The target was a secreted protein, or possibly one domain of it.

Target sequence: MKRILLCCGLLLGAHQAFAAQTTWSAGSSYKGTVTVPIESGPNVVWKCNGKACSMSGPWGDDLSLDSCQSLVMRVGKISYYKNSAGKMWDSKSPELAACNKVAR

Starting nanobody, numbered sequentially along the chain: EVQLVESGGGLVQAGGSLRLFCAASGFTFSNYVDSWLRQAPGKRREWVALIYRSGSTKYADSVKDRFTISRDNAKNTVSLQMNSLKPEDTAIYFCARFKVVGGPDVDPSVSYWGQGTQVTVSS

Here is the predicted structure of the unmutated complex.
């Protein structure tokens, strides 16, 4: 049994990679579950409740144009794109505008 | 308790080979995708290879035809054979399991990860 020992090993980037879950969210009026492909990976499920779409996973702490674009192609334009690590693209961000260019 | 443990990383010359292993224990899920991901310094974590319970596989284009993922269900182990290694393959490699929610689709919020194993490919 080594749950904490994974942590002790340490402490150095490997521990963070093991443990980290980050939630991405986007402002959207879409309601329902939507499946979004990842390059070279499986399709991942986003859950949309009519106010926001969200997905949680251990993908680090960054925002990705490709991931944002894959989402908006399925749910339409979004009013923001952010994650629980504190990174955000809002209406003033050129990155959000670039993401929304491919929105359905 | 769920546990994934990677081994087999190390330093290798370009053109060489390594085989990574991932031993899993304590799992109660009956339907999941086994996978390898990697993260180089300063880069996003990326999928490398995955294998479904059915045995179907998928690879990143950058490793296709050079890497092979395999699974021994009896030993509950997953491995990654890495051939023709390039300096660009230098990264921490993680094994991970993700809950399947339908067909090829996963819910990444239900996932289990090893600590990672360093692979360094020198030129």
């Amino acid at each position: 049994m080594k749950r904490i020992l994974l942590c002790c090993g340490l402490l150095l980037g490997a521990h963070q990679a093991f443990a980290a879950q980050t939630t991405w969210s986007a402002g959207s009026s879409y309601k329902g579950t939507v499946t979004v492909p990842i390059e070279s990976g499986p399709n991942v499920v986003w859950k949309c409740n009519g106010k926001a779409c969200s997905m949680s996973g251990p993908w680090g702490d960054d925002l990705s144009l490709d991931s944002c674009q894959s989402l908006v192609m399925r749910v339409g334009k979004i009013s923001y794109y952010k994650n629980s690590a504190g990174k955000m693209w809002d209406s003033k961000s050129p990155e959000l505008a670039a993401c929304n260019k491919v929105a359905r | 308790e769920v546990q994934l443990v990677e081994s087999g990383g190390g330093l290798v010359q370009a053109g060489g080979s390594l085989r990574l292993f991932c031993a899993a224990s304590g799992f109660t899920f009956s339907n999941y995708v086994d996978s390898w991901l990697r993260q180089a310094p300063g880069k996003r974590r990326e999928w490398v290879a995955l294998i479904y319970r059915s045995g179907s596989t998928k690879y990143a284009d950058s490793v296709k035809d050079r890497f092979t993922i395999s699974r021994d269900n009896a030993k509950n182990t997953v491995s990654l054979q890495m051939n023709s290694l390039k300096p660009e393959d230098t990264a921490i490699y993680f094994c991970a399991r993700f809950k399947v929610v339908g067909g090829p689709d996963v819910d990444p919020s239900v996932s289990y990860w090893g600590q990672g194993t360093q692979v360094t490919v020198s030129s």

All structures and binding outcomes here were predicted by computation, not measured.

## Step 1: G102S and S111N

Both mutations lay in the binder's CDR3, where Gly102 had no stable target contact and Ser111 hydrogen-bonded to target Gln21. With the pair introduced, predicted affinity rose, and this design became the current lead. Asn111 rested against target Pro58, and binder Ser109 gained a backbone hydrogen bond to Gln21, although binder Asp107 lost its salt bridge to target Lys47. Ser102 stayed uninvolved, making S111N the likelier, though unproven, contributor.

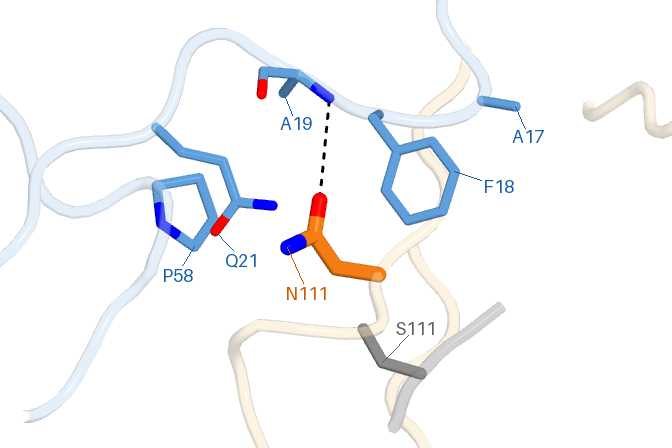
S111N, old side chain gray and new orange, with target residues including Phe18, Gln21 and Pro58 in blue. Each close-up shows one of several predicted models, with close polar atoms joined by dashes; the discussion ignores those that don't recur across predictions.

## Step 2: P104E

CDR3 Pro104 only grazed target Pro42 and Asn43. With P104E, modelled binding improved, and the mutation was kept. Glu104 merely brushed Asn43, while binder Lys58 gained contact with target Gly41 and binder Asp105 lost its hydrogen bond to Asn43. These contacts did not explain the gain; removing proline may have relaxed the loop.

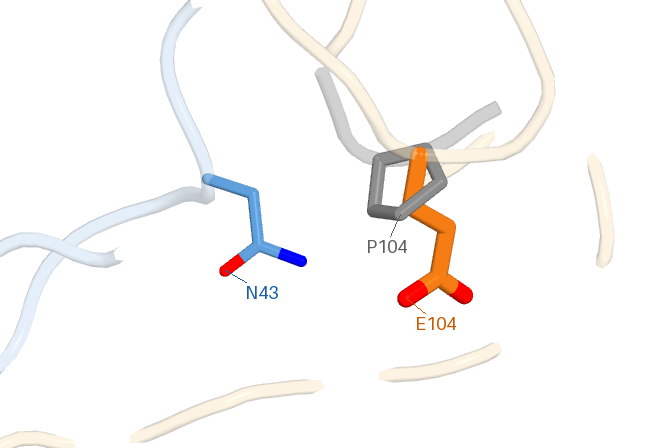
P104E beside target Asn43.

## Step 3: S109N and N111L

Binder Ser109 paired backbones with target Ser56 and bonded to target Gln21, while binder Asn111 leaned on target Pro58. The double mutant was a far weaker predicted hit than the current lead and was dropped. Both new residues made only glancing contact, the binder shifted, and its Pro108 left target Met55. Either mutation could have loosened this end of CDR3.

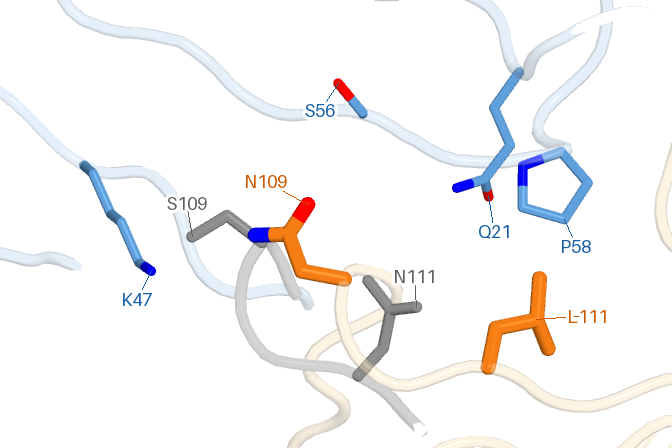
S109N and N111L with target Gln21, Lys47, Ser56 and Pro58.

## Step 4: K58I, F98L and S109D

CDR2 Lys58 hydrogen-bonded to the backbone of target Gly41. In CDR3, Phe98 lay against target Pro58 and Trp59, and Ser109 held target Ser56. Together, the mutations pushed predicted binding sharply downward. In a shifted pose, Ile58 touched target Gly41 and Pro42 without the hydrogen bond, Leu98 scarcely reached Trp59, and Asp109 formed a salt bridge with target Lys47. That bridge apparently could not offset the losses.

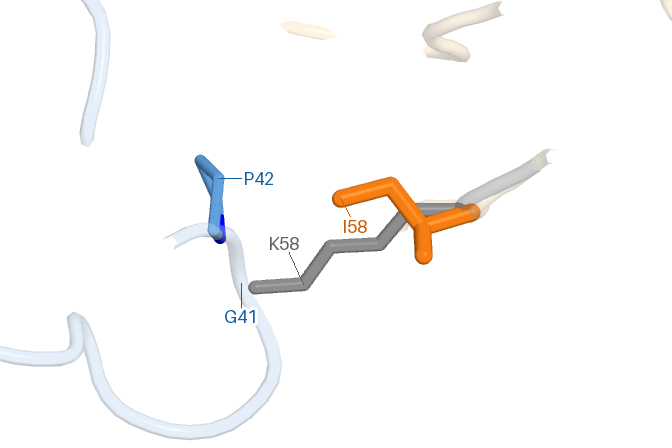
K58I near target Gly41 and Pro42, with the old binder overlaid on the new pose.

## Step 5: R53T

CDR2 Arg53 had no lasting contact with the target. In the R53T variant, the predicted interaction was roughly preserved, and the current lead stayed unchanged. Thr53 was equally uninvolved, which probably explained the tolerance.

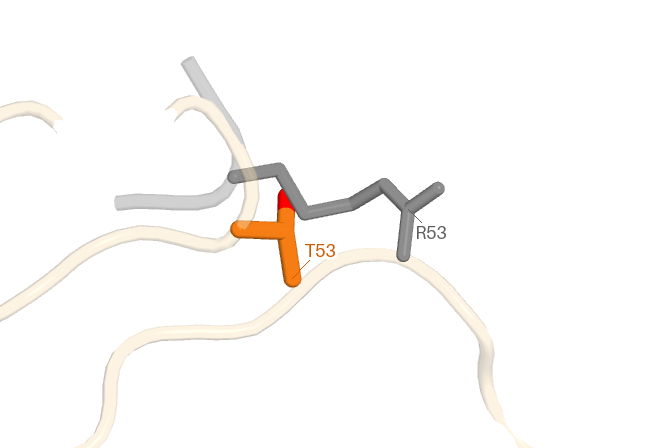
R53T, with no target residue near enough to draw.

## Step 6: L50M, F98S and V101I

CDR2 Leu50 covered target Gly41 and Pro42. In CDR3, Phe98 met target Pro58 and Trp59, and Val101 skimmed target Val45. With these mutations introduced, expected affinity fell steeply. No reliable binding arrangement emerged, so new contacts could not be assigned. Trading an aromatic ring for a small polar serine was one plausible cause.

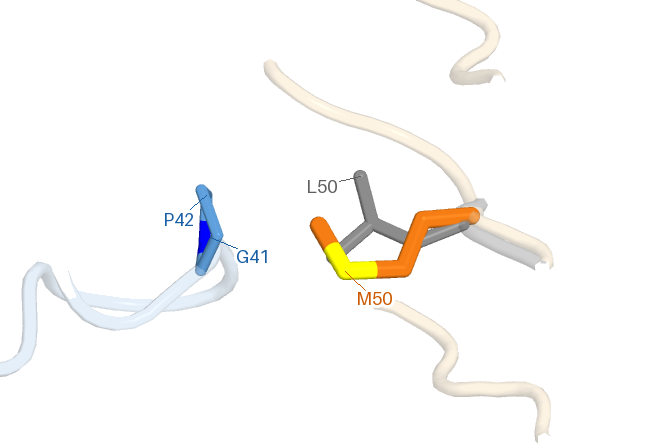
L50M near target Gly41 and Pro42, with the variant overlaid on the earlier pose.

## Step 7: F98H, D105F and P108L

Besides Phe98, this step replaced two more CDR3 residues: Asp105, hydrogen-bonded to target Thr35, and Pro108, nestled among target Val44, Met55 and Trp59. With all three changed, modelled binding weakened greatly. Again the binder could not be placed with confidence. Disturbing both Phe98 and Pro108 may have undone the nonpolar fit around Trp59.

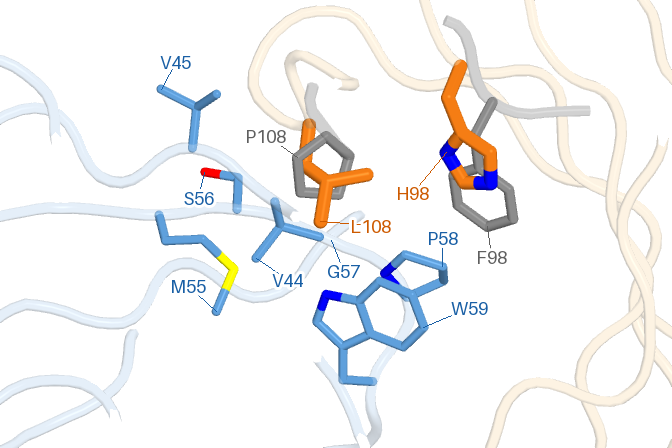
P108L and F98H with target residues including Val44, Met55, Pro58 and Trp59.

## Step 8: E104R and S109D

Binder Glu104 lightly touched target Asn43, and binder Ser109 bonded to target Gln21 and Ser56. The variant was a much weaker predicted hit than the current lead. Arg104 remained peripheral, while Asp109 exchanged the serine's bonds for a salt bridge to target Lys47. Binder Phe98 and Asn111 lost hold of target Trp59 and Pro58, respectively. Aspartate may have drawn the loop out of place, though the charge reversal at 104 could also have mattered.

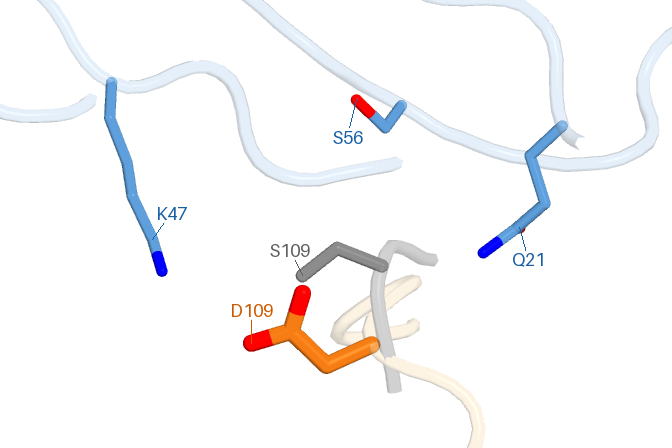
S109D with target Gln21, Lys47 and Ser56.

## Step 9: P108V and S109D

Binder Pro108 sat among target Val44, Met55 and Trp59, and its neighbor Ser109 paired with target Ser56. The two mutations drove computed binding far downward. Val108 kept Val44 and Trp59 but exchanged Met55 for target Ser56 and Gly57, and binder Asp107 and Asp109 both bridged to target Lys47. The same Phe98 and Asn111 contacts disappeared as in step 8, suggesting S109D as a shared cause.

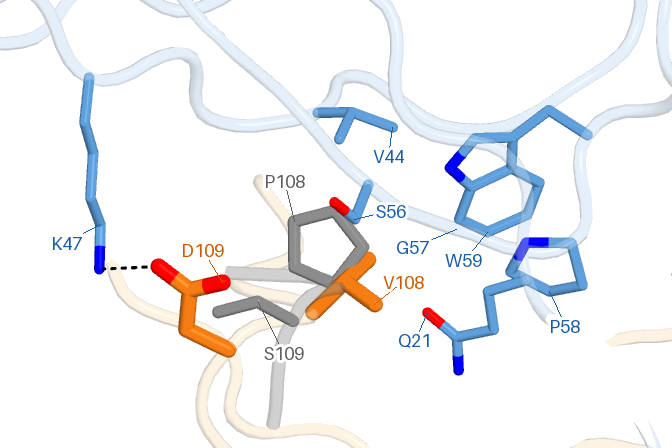
P108V and S109D with target residues including Val44, Lys47, Ser56 and Trp59.

## Step 10: S30T, E104Y and N111S

CDR1 Ser30 had no stable contact; in CDR3, Glu104 brushed target Asn43 and Asn111 met target Pro58. In this variant, the predicted interaction was weakened. Thr30 stayed unengaged and Tyr104 only grazed the target. Ser111 reclaimed target Gln21 in place of Pro58, and binder Ser109 lost its bond to Gln21. This partial reversal of step 1 supported a preference for Asn111 without isolating it.

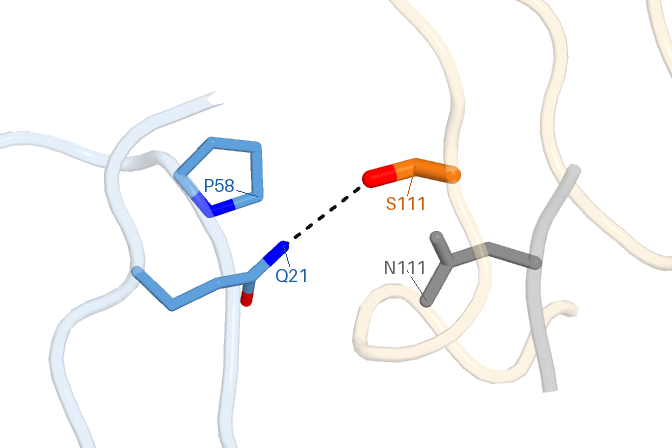
N111S with target Gln21 and Pro58.

## Step 11: K58F and V106F

Binder Lys58 bonded to target Gly41, while CDR3 Val106 touched target Pro42 and paired backbones with target Asn43 and Val45. With both phenylalanines introduced, predicted affinity fell. Phe106 kept that pairing and also reached target Val44 and Trp59. Phe58 lay against Gly41 and Pro42 but could not donate lysine's hydrogen bond, and binder Asp105 lost its bond to target Thr35. Extra nonpolar contact seemingly failed to repay the polar losses.

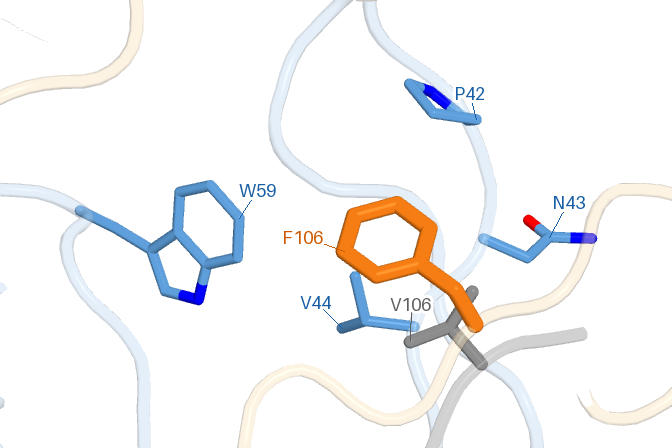
V106F with target Pro42, Asn43, Val44 and Trp59.

## Step 12: D105I, P108L and S109T

In CDR3, Asp105 held target Thr35, Pro108 met target Val44, Met55 and Trp59, and Ser109 paired with target Ser56. With these mutations, modelled binding weakened severely. Ile105 touched Thr35 without a hydrogen bond, Leu108 swapped Met55 for target Gly57, and Thr109 hardly reached Ser56. The lost backbone pairing probably contributed, whether threonine's branching or a neighboring mutation broke it.

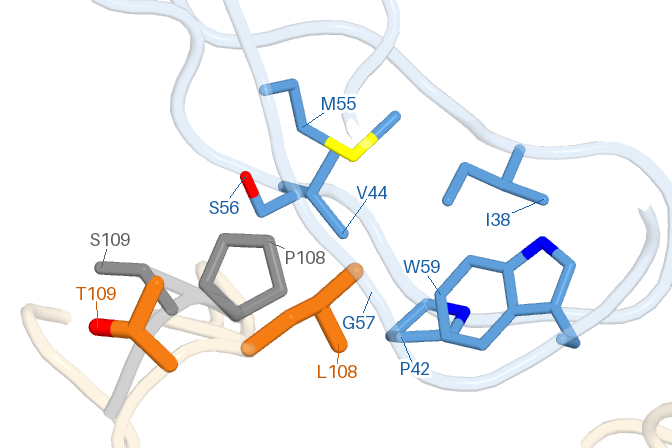
P108L and S109T with target residues including Val44, Met55, Ser56 and Trp59.

## Step 13: F29W

CDR1 Phe29 made no persistent target contact. The F29W binder was a predicted hit comparable to the current lead and was not carried forward. Trp29 also found no partner, so the larger ring presumably added nothing to the interface.

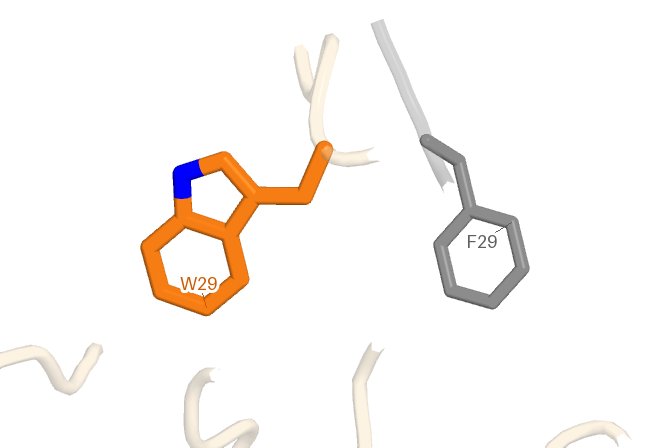
F29W, with no target residue within drawing range.

## Step 14: D105Y, V106L and N111I

Binder Asp105, Val106 and Asn111 rested against target Thr35, Pro42 and Pro58, respectively. Replacing them pushed expected binding downward. Tyr105 met target Thr35 and Asn43, and Leu106 preserved valine's backbone bonds, but Ile111 came away from the target. The binder shifted, and its Lys58 and Ser109 lost their bonds to target Gly41 and Gln21. That movement probably hurt, but could not be traced to one mutation.

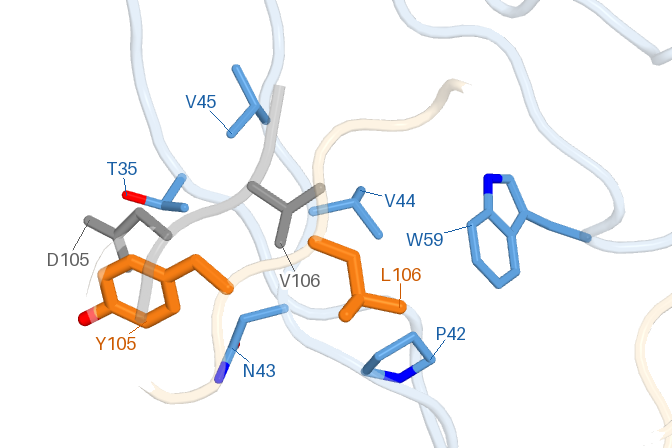
V106L and D105Y with target residues including Thr35, Pro42, Asn43 and Val45.

## Step 15: S30T, R53T and D105L

Binder Ser30 and Arg53 had no stable contacts, while Asp105 hydrogen-bonded to target Thr35. In this variant, the predicted interaction was strengthened, and all three mutations entered the current lead.

Leu105 settled against target Val44 and Val45. Binder Glu104 now paired backbones with target Asn43, framework Arg44 gained a salt bridge to target Glu39, and framework Trp47 bonded to the backbone of target Ile38. In exchange, binder Val106 lost its bond to Val45, and binder Phe98 left target Pro58. Neither threonine engaged the target, and R53T alone had changed little, so leucine's fit against the nonpolar valines was the likeliest explanation, though D105L was not tested alone.

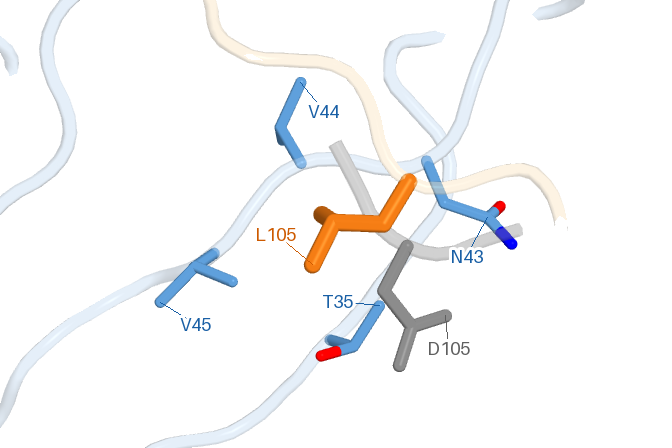
D105L with target Thr35, Asn43, Val44 and Val45.

## Step 16: L105Y

Binder Leu105 lay against target Val44 and Val45. With L105Y introduced, predicted affinity fell sharply, and leucine was retained. Tyr105 moved to target Thr35, the pose shifted, and the new hydrogen bonds of binder Trp47 and Glu104 disappeared, although some earlier contacts returned. The larger, more polar ring probably could not occupy leucine's site.

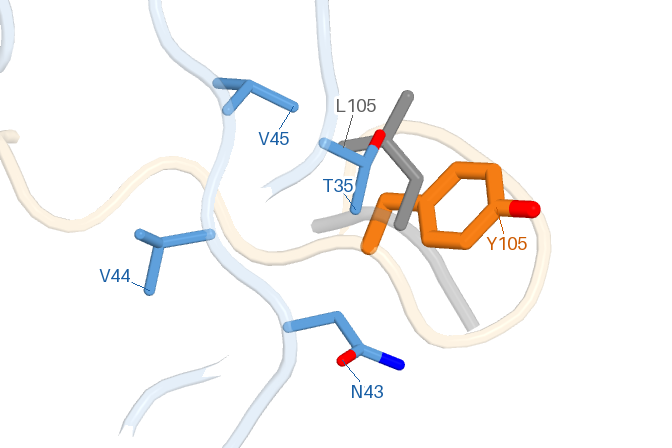
L105Y with target Thr35, Asn43, Val44 and Val45.

## The final design and what the target favored

The best design came from step 15. It carried S30T, R53T, G102S, P104E, D105L and S111N, and was predicted to bind far better than the starting nanobody.

Final sequence: EVQLVESGGGLVQAGGSLRLFCAASGFTFTNYVDSWLRQAPGKRREWVALIYTSGSTKYADSVKDRFTISRDNAKNTVSLQMNSLKPEDTAIYFCARFKVVSGELVDPSVNYWGQGTQVTVSS

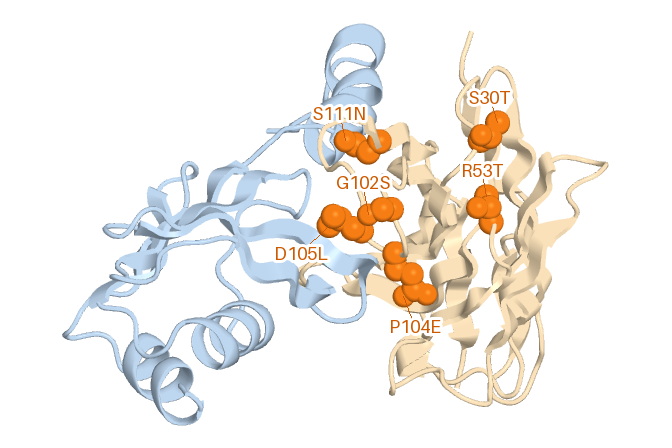
The final complex, target pale blue and binder pale orange, with side chains changed from the start as orange spheres.

The predictions favored a CDR3 that paired its backbone with target Asn43, through Glu104 and Val106, and covered the nonpolar surface nearby. Leucine suited binder position 105, reaching target Val44 and Val45 where the isoleucine and tyrosine variants did not. The best designs also kept aromatic Phe98 against target Trp59, compact Pro108 and Ser109 in the loop, and Asn111 against target Pro58. Every variant replacing binder residue 98, 108 or 109 fared far worse, although each carried several mutations and Ser109 was not among the final contacts.

Outside CDR3, the favored interface set binder Trp47, Leu50 and the hydrogen-bond donor Lys58 around target Gly41, positively charged binder Arg44 opposite target Glu39, and framework Arg45, Phe94 and Trp113 against target Phe18. Binder positions 29, 30, 53 and 102 offered no stable contact. The predictions argued against tyrosine at 105 and, less directly, against aliphatic residues at 111, nonpolar replacements for Lys58, and giving up backbone hydrogen bonds for a salt bridge to target Lys47.